# Mutating a minibinder against a bacterial MOSC domain-containing protein

Our target is a bacterial MOSC domain-containing protein: MMEITATLRSVHTGNNEDYSKPPSPWIEVDLEGFPGDKHRGFQRTAQSWDSEPTGTPRRNERQWSGVSVEELETIRARLDLREPLTATTLGANICVEGIPHFSQLPRGTKLCFPSGAVLLVEENNPPCTWMADQIVAQHTTRSGKPVAGKMFPKYAMGLRGLVGVVDVPGAIQPDESLIVKLCAPTD

We begin with this 64-residue minibinder: MLTRSQKISKLWDKMENIALDKAEEEKGGEELSIEEKKEFIKKFSKEMWKFIFENPKEFDKLIK

Predicted complex (target, then binder):
């Protein structure tokens, strides 16, 4: 089994209309996800891109979303943003540092925290055009040119992060270590 | 000195660039479309993690 030691840099939760999620000093996650979060629950409503019929209930595989410091910096640089691109703006619940190719971790990978909490990776979180509008609204470029928001899906492809579920409840907090337990990818 | 994470990323990026160049050569030198790049990233990442998981000792030699 391959394991990586990394750092949880920040934790976030929120129910804002613009989907931003402010940082928290700690979060107690449970089997429904992150308390107070917009995506909390065991179920979600299937959308047009899901395999289930639109409007029907399905398992909520998106109880949390995560990003990495490294991938955020890559996107920031590609968009020429003056300000940091943050987990708050992207509406992510966690921001981690020290995990190579975080957005490409295989399904079934476990993020294991000192409290015993475990977050289970479900799938890649693709960038969307709505998020580009939030980035444009909150950023300027180093060159002085307008933020190239239409390029965000291209520049963030494979870098926008992951979604998953809570596998084991517990507390998580900024600056603690975590162990990434990689799962063998299936064919 | 690089961390294990940084060593993994360095090898991964090198291998990904080689694979991407080859895929574009097979297309006649044209850049992959957005949809082609999505599929390329998904396939490359799956194969890379599979290699690492199935060949941990060989992988460790490669990142030294």
């Amino acid at each position: 089994m391959m394991e990586i030691t990394a750092t949880l840099r920040s934790v976030h939760t929120g129910n804002n209309e613009d989907y931003s999620k402010p940082p928290s000093p700690w979060i107690e996650v449970d089997l429904e996800g992150f308390p107070g979060d917009k995506h909390r629950g065991f179920q979600r409503t299937a959308q047009s891109w899901d395999s289930e019929p639109t409007g029907t209930p399905r398992r909520n595989e998106r109880q949390w979303s995560g990003v990495s410091v490294e991938e955020l910096e890559t996107i920031r640089a590609r968009l020429d943003l003056r300000e940091p691109l943050t987990a708050t703006t992207l509406g992510a619940n966690i921001c981690v540092e020290g995990i190579p190719h975080f957005s490409q971790l295989p399904r079934g990978t476990k993020l294991c925290f000192p409290s015993g909490a475990v977050l289970l990776v479900e799938e890649n979180n693709p960038p969307c055009t709505w998020m580009a509008d939030q980035i444009v609204a909150q950023h300027t470029t180093r060159s002085g040119k307008p933020v190239a928001g239409k390029m965000f899906p291209k520049y963030a492809m494979g870098l926008r992060g992951l979604v998953g579920v809570v596998d084991v409840p517990g507390a998580i907090q900024p600056d603690e270590s975590l162990i990434v337990k990689l799962c063998a990818p299936t064919d | 000195m690089l961390t294990r994470s940084q060593k993994i990323s360095k090898l991964w990026d090198k291998m990904e660039n080689i694979a991407l160049d080859k895929a574009e050569e097979e297309k006649g030198g044209e850049e992959l479309s957005i949809e082609e790049k999505k599929e390329f990233i998904k396939k490359f990442s799956k194969e890379m993690w599979k290699f690492i998981f199935e060949n941990p000792k060989e992988f460790d030699k490669l990142i030294k």

The site is mostly loops. The binder's first helix lies against target G98, P100 and H101, while its second runs past target M157, Q104 to P106, M2 and the tail from L182 onward. Every structure and binding effect here is a computed estimate, presumably a sensible one, and none is a measurement.

## W12->H

With W12->H, predicted binding is much weaker than for the starting design, our current lead. Binder W12, in the first helix, rests against target H101, and the mutant has no reliable docked arrangement. Histidine's smaller, more polar ring may be a poor substitute for the broad indole.

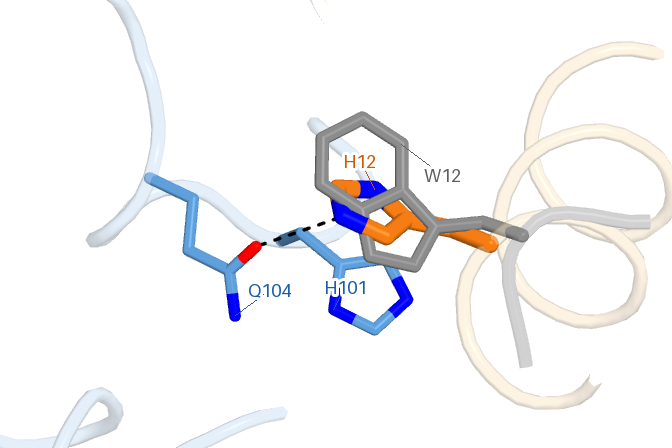
W12->H near target H101 and Q104, with the old side chain gray, the new one orange and target residues blue. These views use one predicted model apiece and draw its polar contacts as dashes; a bond that most other predictions lack is treated as absent in the text.

## E16->Y

The mutation E16->Y is predicted to be neutral. In the first helix, the glutamate only grazes target H101, and tyrosine finds no lasting partner. Binder F53 picks up target M2, to no evident benefit.

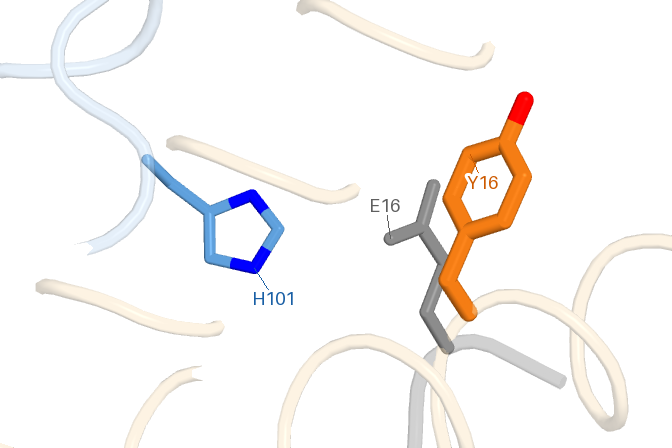
E16->Y beside target H101.

## I52->L

Predicted affinity holds steady with I52->L, in the second helix. Both side chains lean on target M2, which seems content with either branching pattern. We keep the starting design.

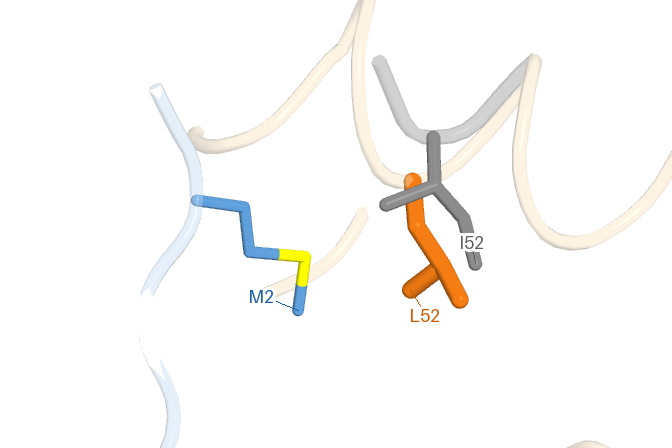
I52->L beside target M2.

## I34->Y

With I34->Y, predicted affinity rises sharply. Early in the second helix, isoleucine touches only target M157, whereas tyrosine keeps that contact and reaches target P153. Aromatic rings pack well against proline and methionine, which plausibly explains the gain. This mutant becomes the current lead.

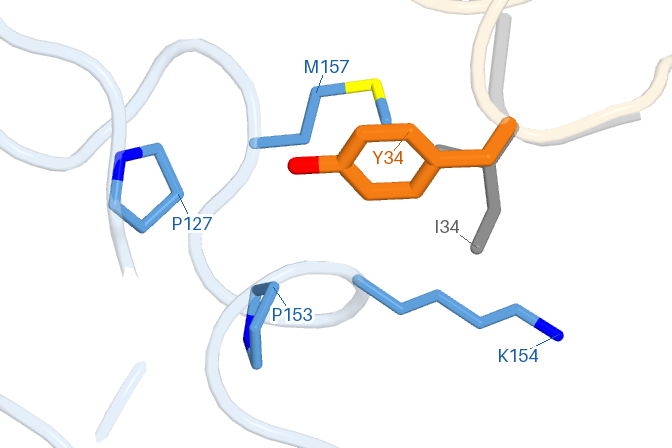
I34->Y with target P153, K154 and M157.

## E31->Y

E31->Y is computed to be unfavorable. This loop glutamate brushes target K154, while tyrosine makes no consistent contact. Losing a negative charge near the lysine may be the cost. Binder W12 also loses a contact with target Q104 that it has in the current lead.

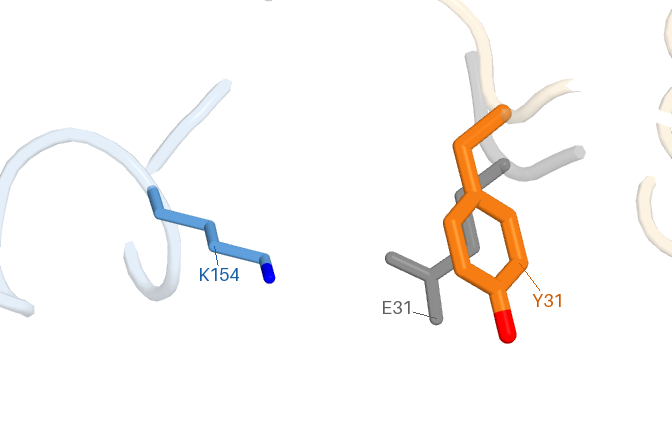
E31->Y near target K154.

## W12->H and S45->A

Together, W12->H and S45->A are predicted to impair binding severely. Binder H12 touches and hydrogen-bonds to target H101 but gives up tryptophan's contact with target Q104. In the second helix, A45 still touches Q104 but cannot make serine's hydrogen bond.

The binder shifts, its S5 gaining target E70 and E97 while its Y34 leaves target P153. Hydrogen bonds from binder D13 and W49 also disappear. We cannot divide the loss between the two mutations.

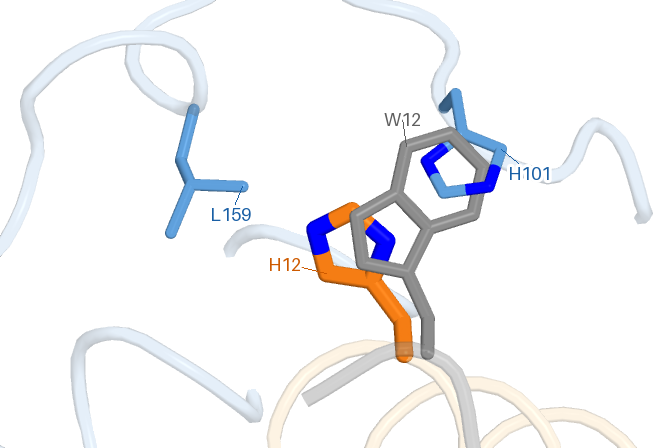
W12->H near target H101 and L159, with the old binder laid onto the new pose.

## W12->H on the Y34 design

Alone on the current lead, W12->H is computed to be highly unfavorable. Tryptophan's packing on target H101 and Q104 gives way to a complex that cannot be modelled with confidence. Binder Y34 evidently does not compensate.

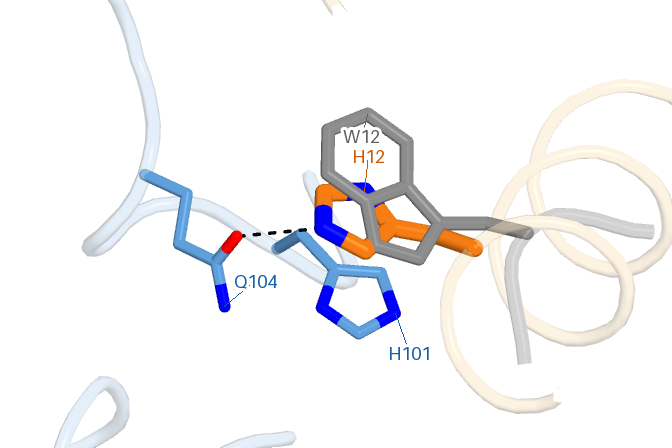
W12->H beside target H101 and Q104.

## W12->Q and W49->Y

Predicted binding is far weaker with W12->Q and W49->Y. Binder Q12 touches target P100 and H101 and hydrogen-bonds to the H101 backbone, but loses target Q104.

Binder W49, in the second helix, hydrogen-bonds to the backbone of target Q104 and covers Q104, L105, P106, L182 and P185. Tyrosine lets go of the last three and bonds instead to the target backbone at P100 and H101. The binder moves, and its Y34 again leaves target P153. New hydrogen bonds apparently fail to repay the lost packing, though the two mutations are not separated.

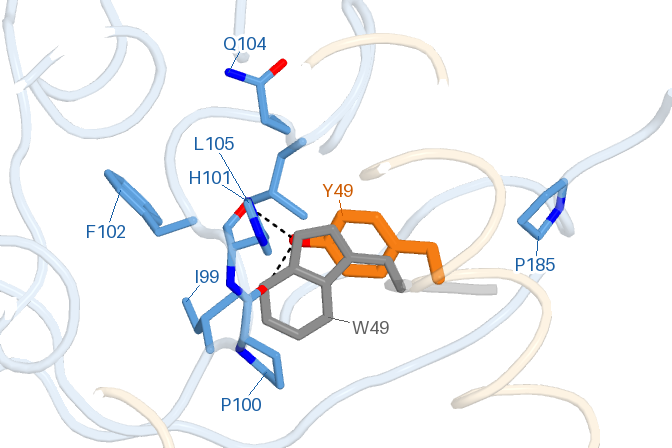
W49->Y near target P100, H101, Q104 and L105, with the old binder laid onto the new pose.

## W49->T and F53->I

Predicted affinity falls steeply with W49->T and F53->I. The original rings cover the target's hydrophobic patch around L105, P106, L182 and P185, and the neighboring A184. With two smaller, beta-branched side chains, no convincing complex emerges. Lost surface and poorer helix formation could both contribute.

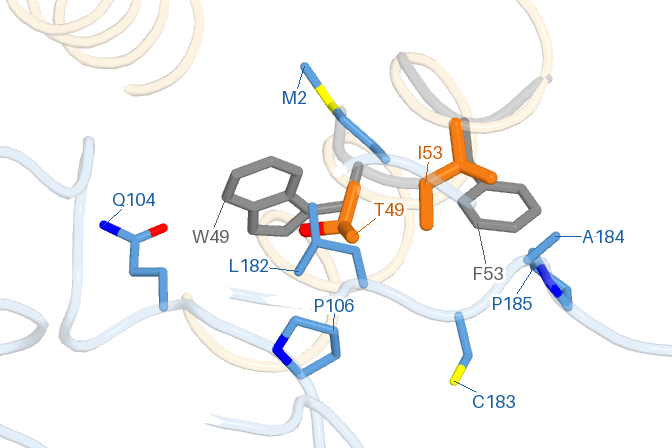
W49->T and F53->I with target Q104, P106, L182, A184 and P185.

## Y34->F and F53->L

The pair Y34->F and F53->L is predicted to improve binding. Binder F34 keeps target P153 and M157, so those contacts need no hydroxyl. Late in the second helix, F53 touches only target A184, while leucine also reaches target M2 and L182, perhaps nestling better among them. Binder W49 loses its packing on target Q104 but retains the backbone hydrogen bond. Both mutations carry forward in the current lead.

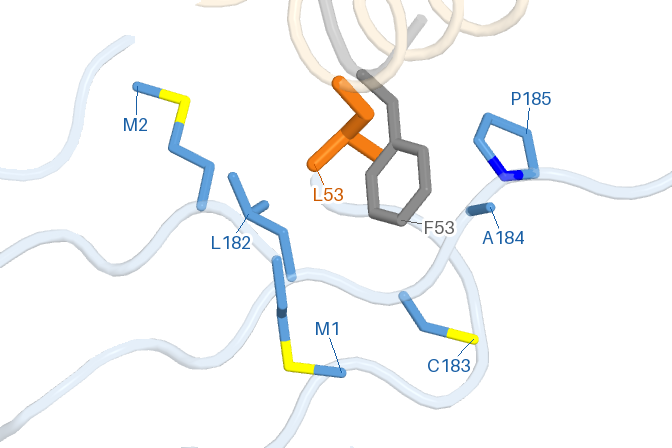
F53->L with target M2, L182 and A184.

## W12->H on the F34, L53 design

Here W12->H is predicted to be strongly deleterious. Tryptophan still spans target H101 and Q104 in the current lead, and histidine leaves the binder without a dependable placement. The changes in the second helix do not seem to relieve this dependence on the first.

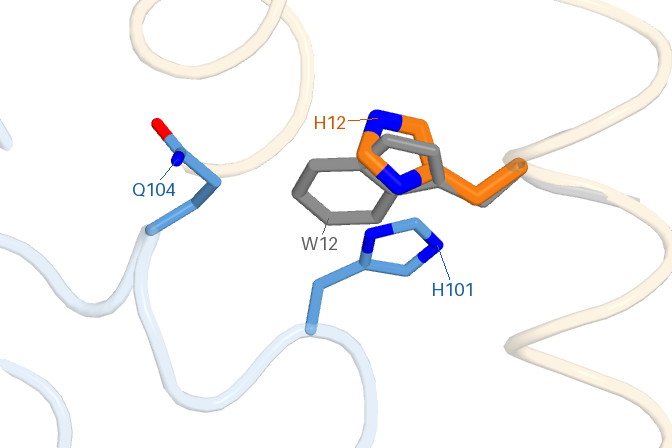
W12->H near target H101 and Q104, with the mutant laid onto the earlier design's pose.

## K37->L

K37->L leaves predicted binding essentially unchanged. Both residues pack from the second helix onto target M157, so lysine's hydrocarbon stem may already do the job. Binder R4 and I8 gain contacts with the target's N-terminal residues without a net advantage, and we keep the lysine.

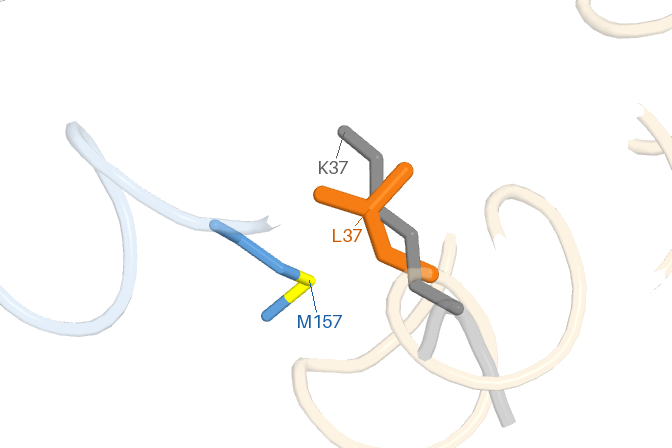
K37->L beside target M157.

## S9->N and L53->F

Combining S9->N with L53->F is computed to be very unfavorable. In the first helix, serine only skims target P100 and H101, while asparagine packs on P100 and hydrogen-bonds to the H101 backbone. Binder F53 retains target M2 and A184 but loses L182. That loss may matter, but the contacts hardly explain so large a drop.

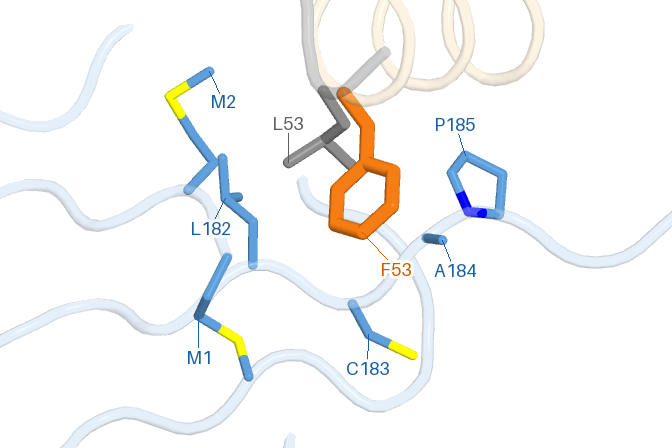
L53->F with target M2, L182 and A184.

## W12->H and L53->F

With W12->H and L53->F, predicted affinity falls a long way. The current lead uses these positions to hold target H101 and Q104, and target M2, L182 and A184, respectively. The mutant yields no trustworthy pose. Since W12->H alone does the same, we learn little about position 53.

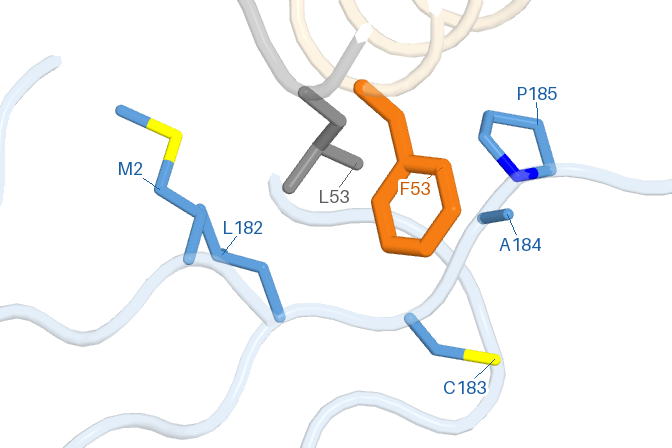
L53->F near target M2, L182 and A184.

## L53->F

By itself, L53->F is predicted to impair binding. Phenylalanine keeps leucine's partners, target M2, L182 and A184, and adds C183, while binder E31 gains a salt bridge to target K154. The contacts therefore do not explain the loss, and the rigid ring may simply fit less comfortably.

This mutant isolates position 53 and supports crediting leucine in the earlier gain. Its milder penalty also suggests that S9->N adds a cost when the two are paired.

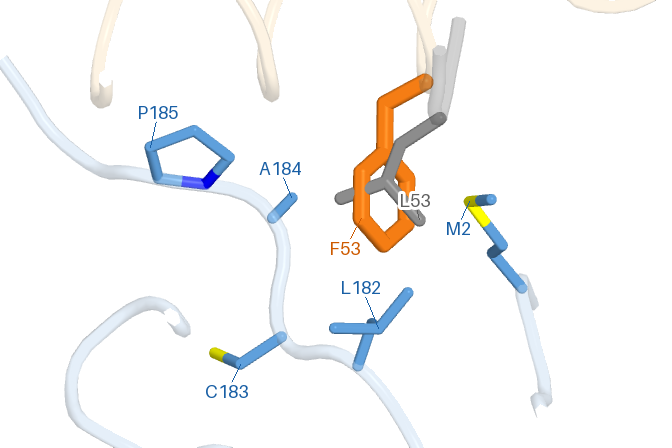
L53->F with target M2, L182, C183 and A184.

## R4->Y

R4->Y, in the first helix, is predicted to be neutral. Arginine scarcely reaches target M2, whereas tyrosine lies against target E3 and I4. Binder W12 gains a hydrogen bond to target H101, and binder W49 regains packing on target Q104. However, binder S5 and D13 lose their hydrogen bonds, and binder I52 leaves target M2. The trades appear to cancel, and arginine stays.

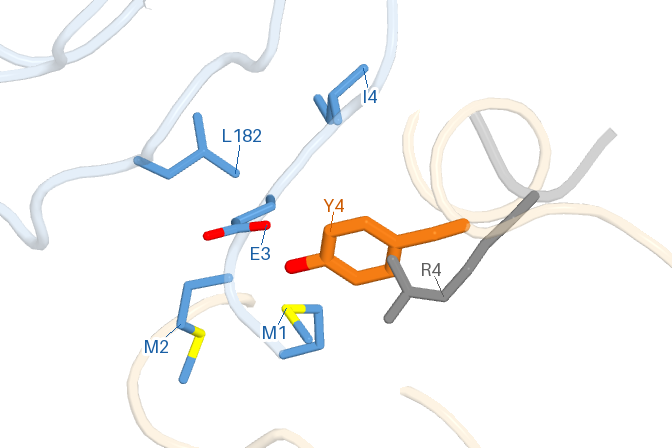
R4->Y near target M2, E3 and I4, with the old binder laid onto the new pose.

## S5->A and F34->Y

Predicted affinity is about the same with S5->A and F34->Y. Binder A5 keeps serine's contact with target P100 but loses its hydrogen bond to the backbone of target G98. Binder Y34 covers target P153 and M157 just as phenylalanine does. Unless the effects offset each other, neither hydroxyl matters much. The current lead stands.

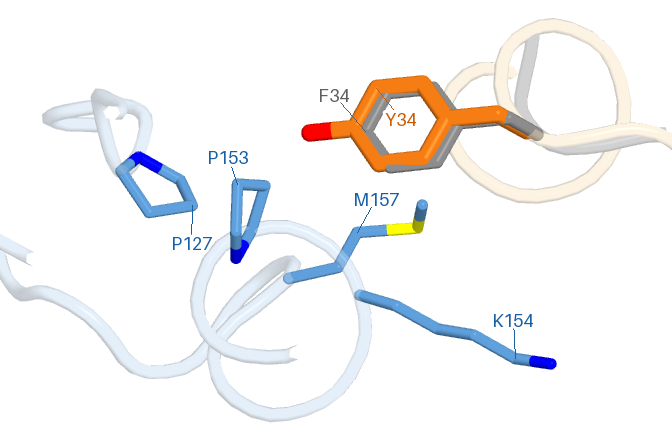
F34->Y with target P153, K154 and M157.

## What this target wants

The best design differs from the start by I34->F and F53->L, and its predicted binding is much stronger, with a confidently modelled interface: MLTRSQKISKLWDKMENIALDKAEEEKGGEELSFEEKKEFIKKFSKEMWKFILENPKEFDKLIK

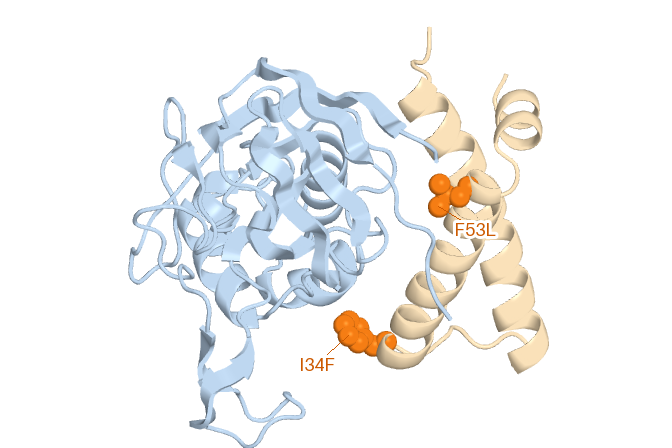
The final complex, with the target pale blue, the binder pale orange and the side chains that differ from the start as orange spheres.

The predictions favor well-fitted hydrophobic packing along both binder helices. Position 12 wants tryptophan against target H101 and Q104, and position 34 wants an aromatic ring across target P153 and M157. Position 53 prefers leucine to phenylalanine among target M2, L182 and A184. Binder W49, spanning target L105, P106, L182 and P185, looks worth preserving, although it is only ever replaced alongside another mutation.

Binder D13 and S45 supply hydrogen bonds to target H101 and Q104, but their separate value is untested. Positions 4, 16, 37 and 52 tolerate the substitutions tried.

The predictions argue against histidine at 12, tyrosine in place of E31, and probably asparagine at 9. They also warn against trading broad packing for new hydrogen bonds, or assuming that an extra contact makes a better design.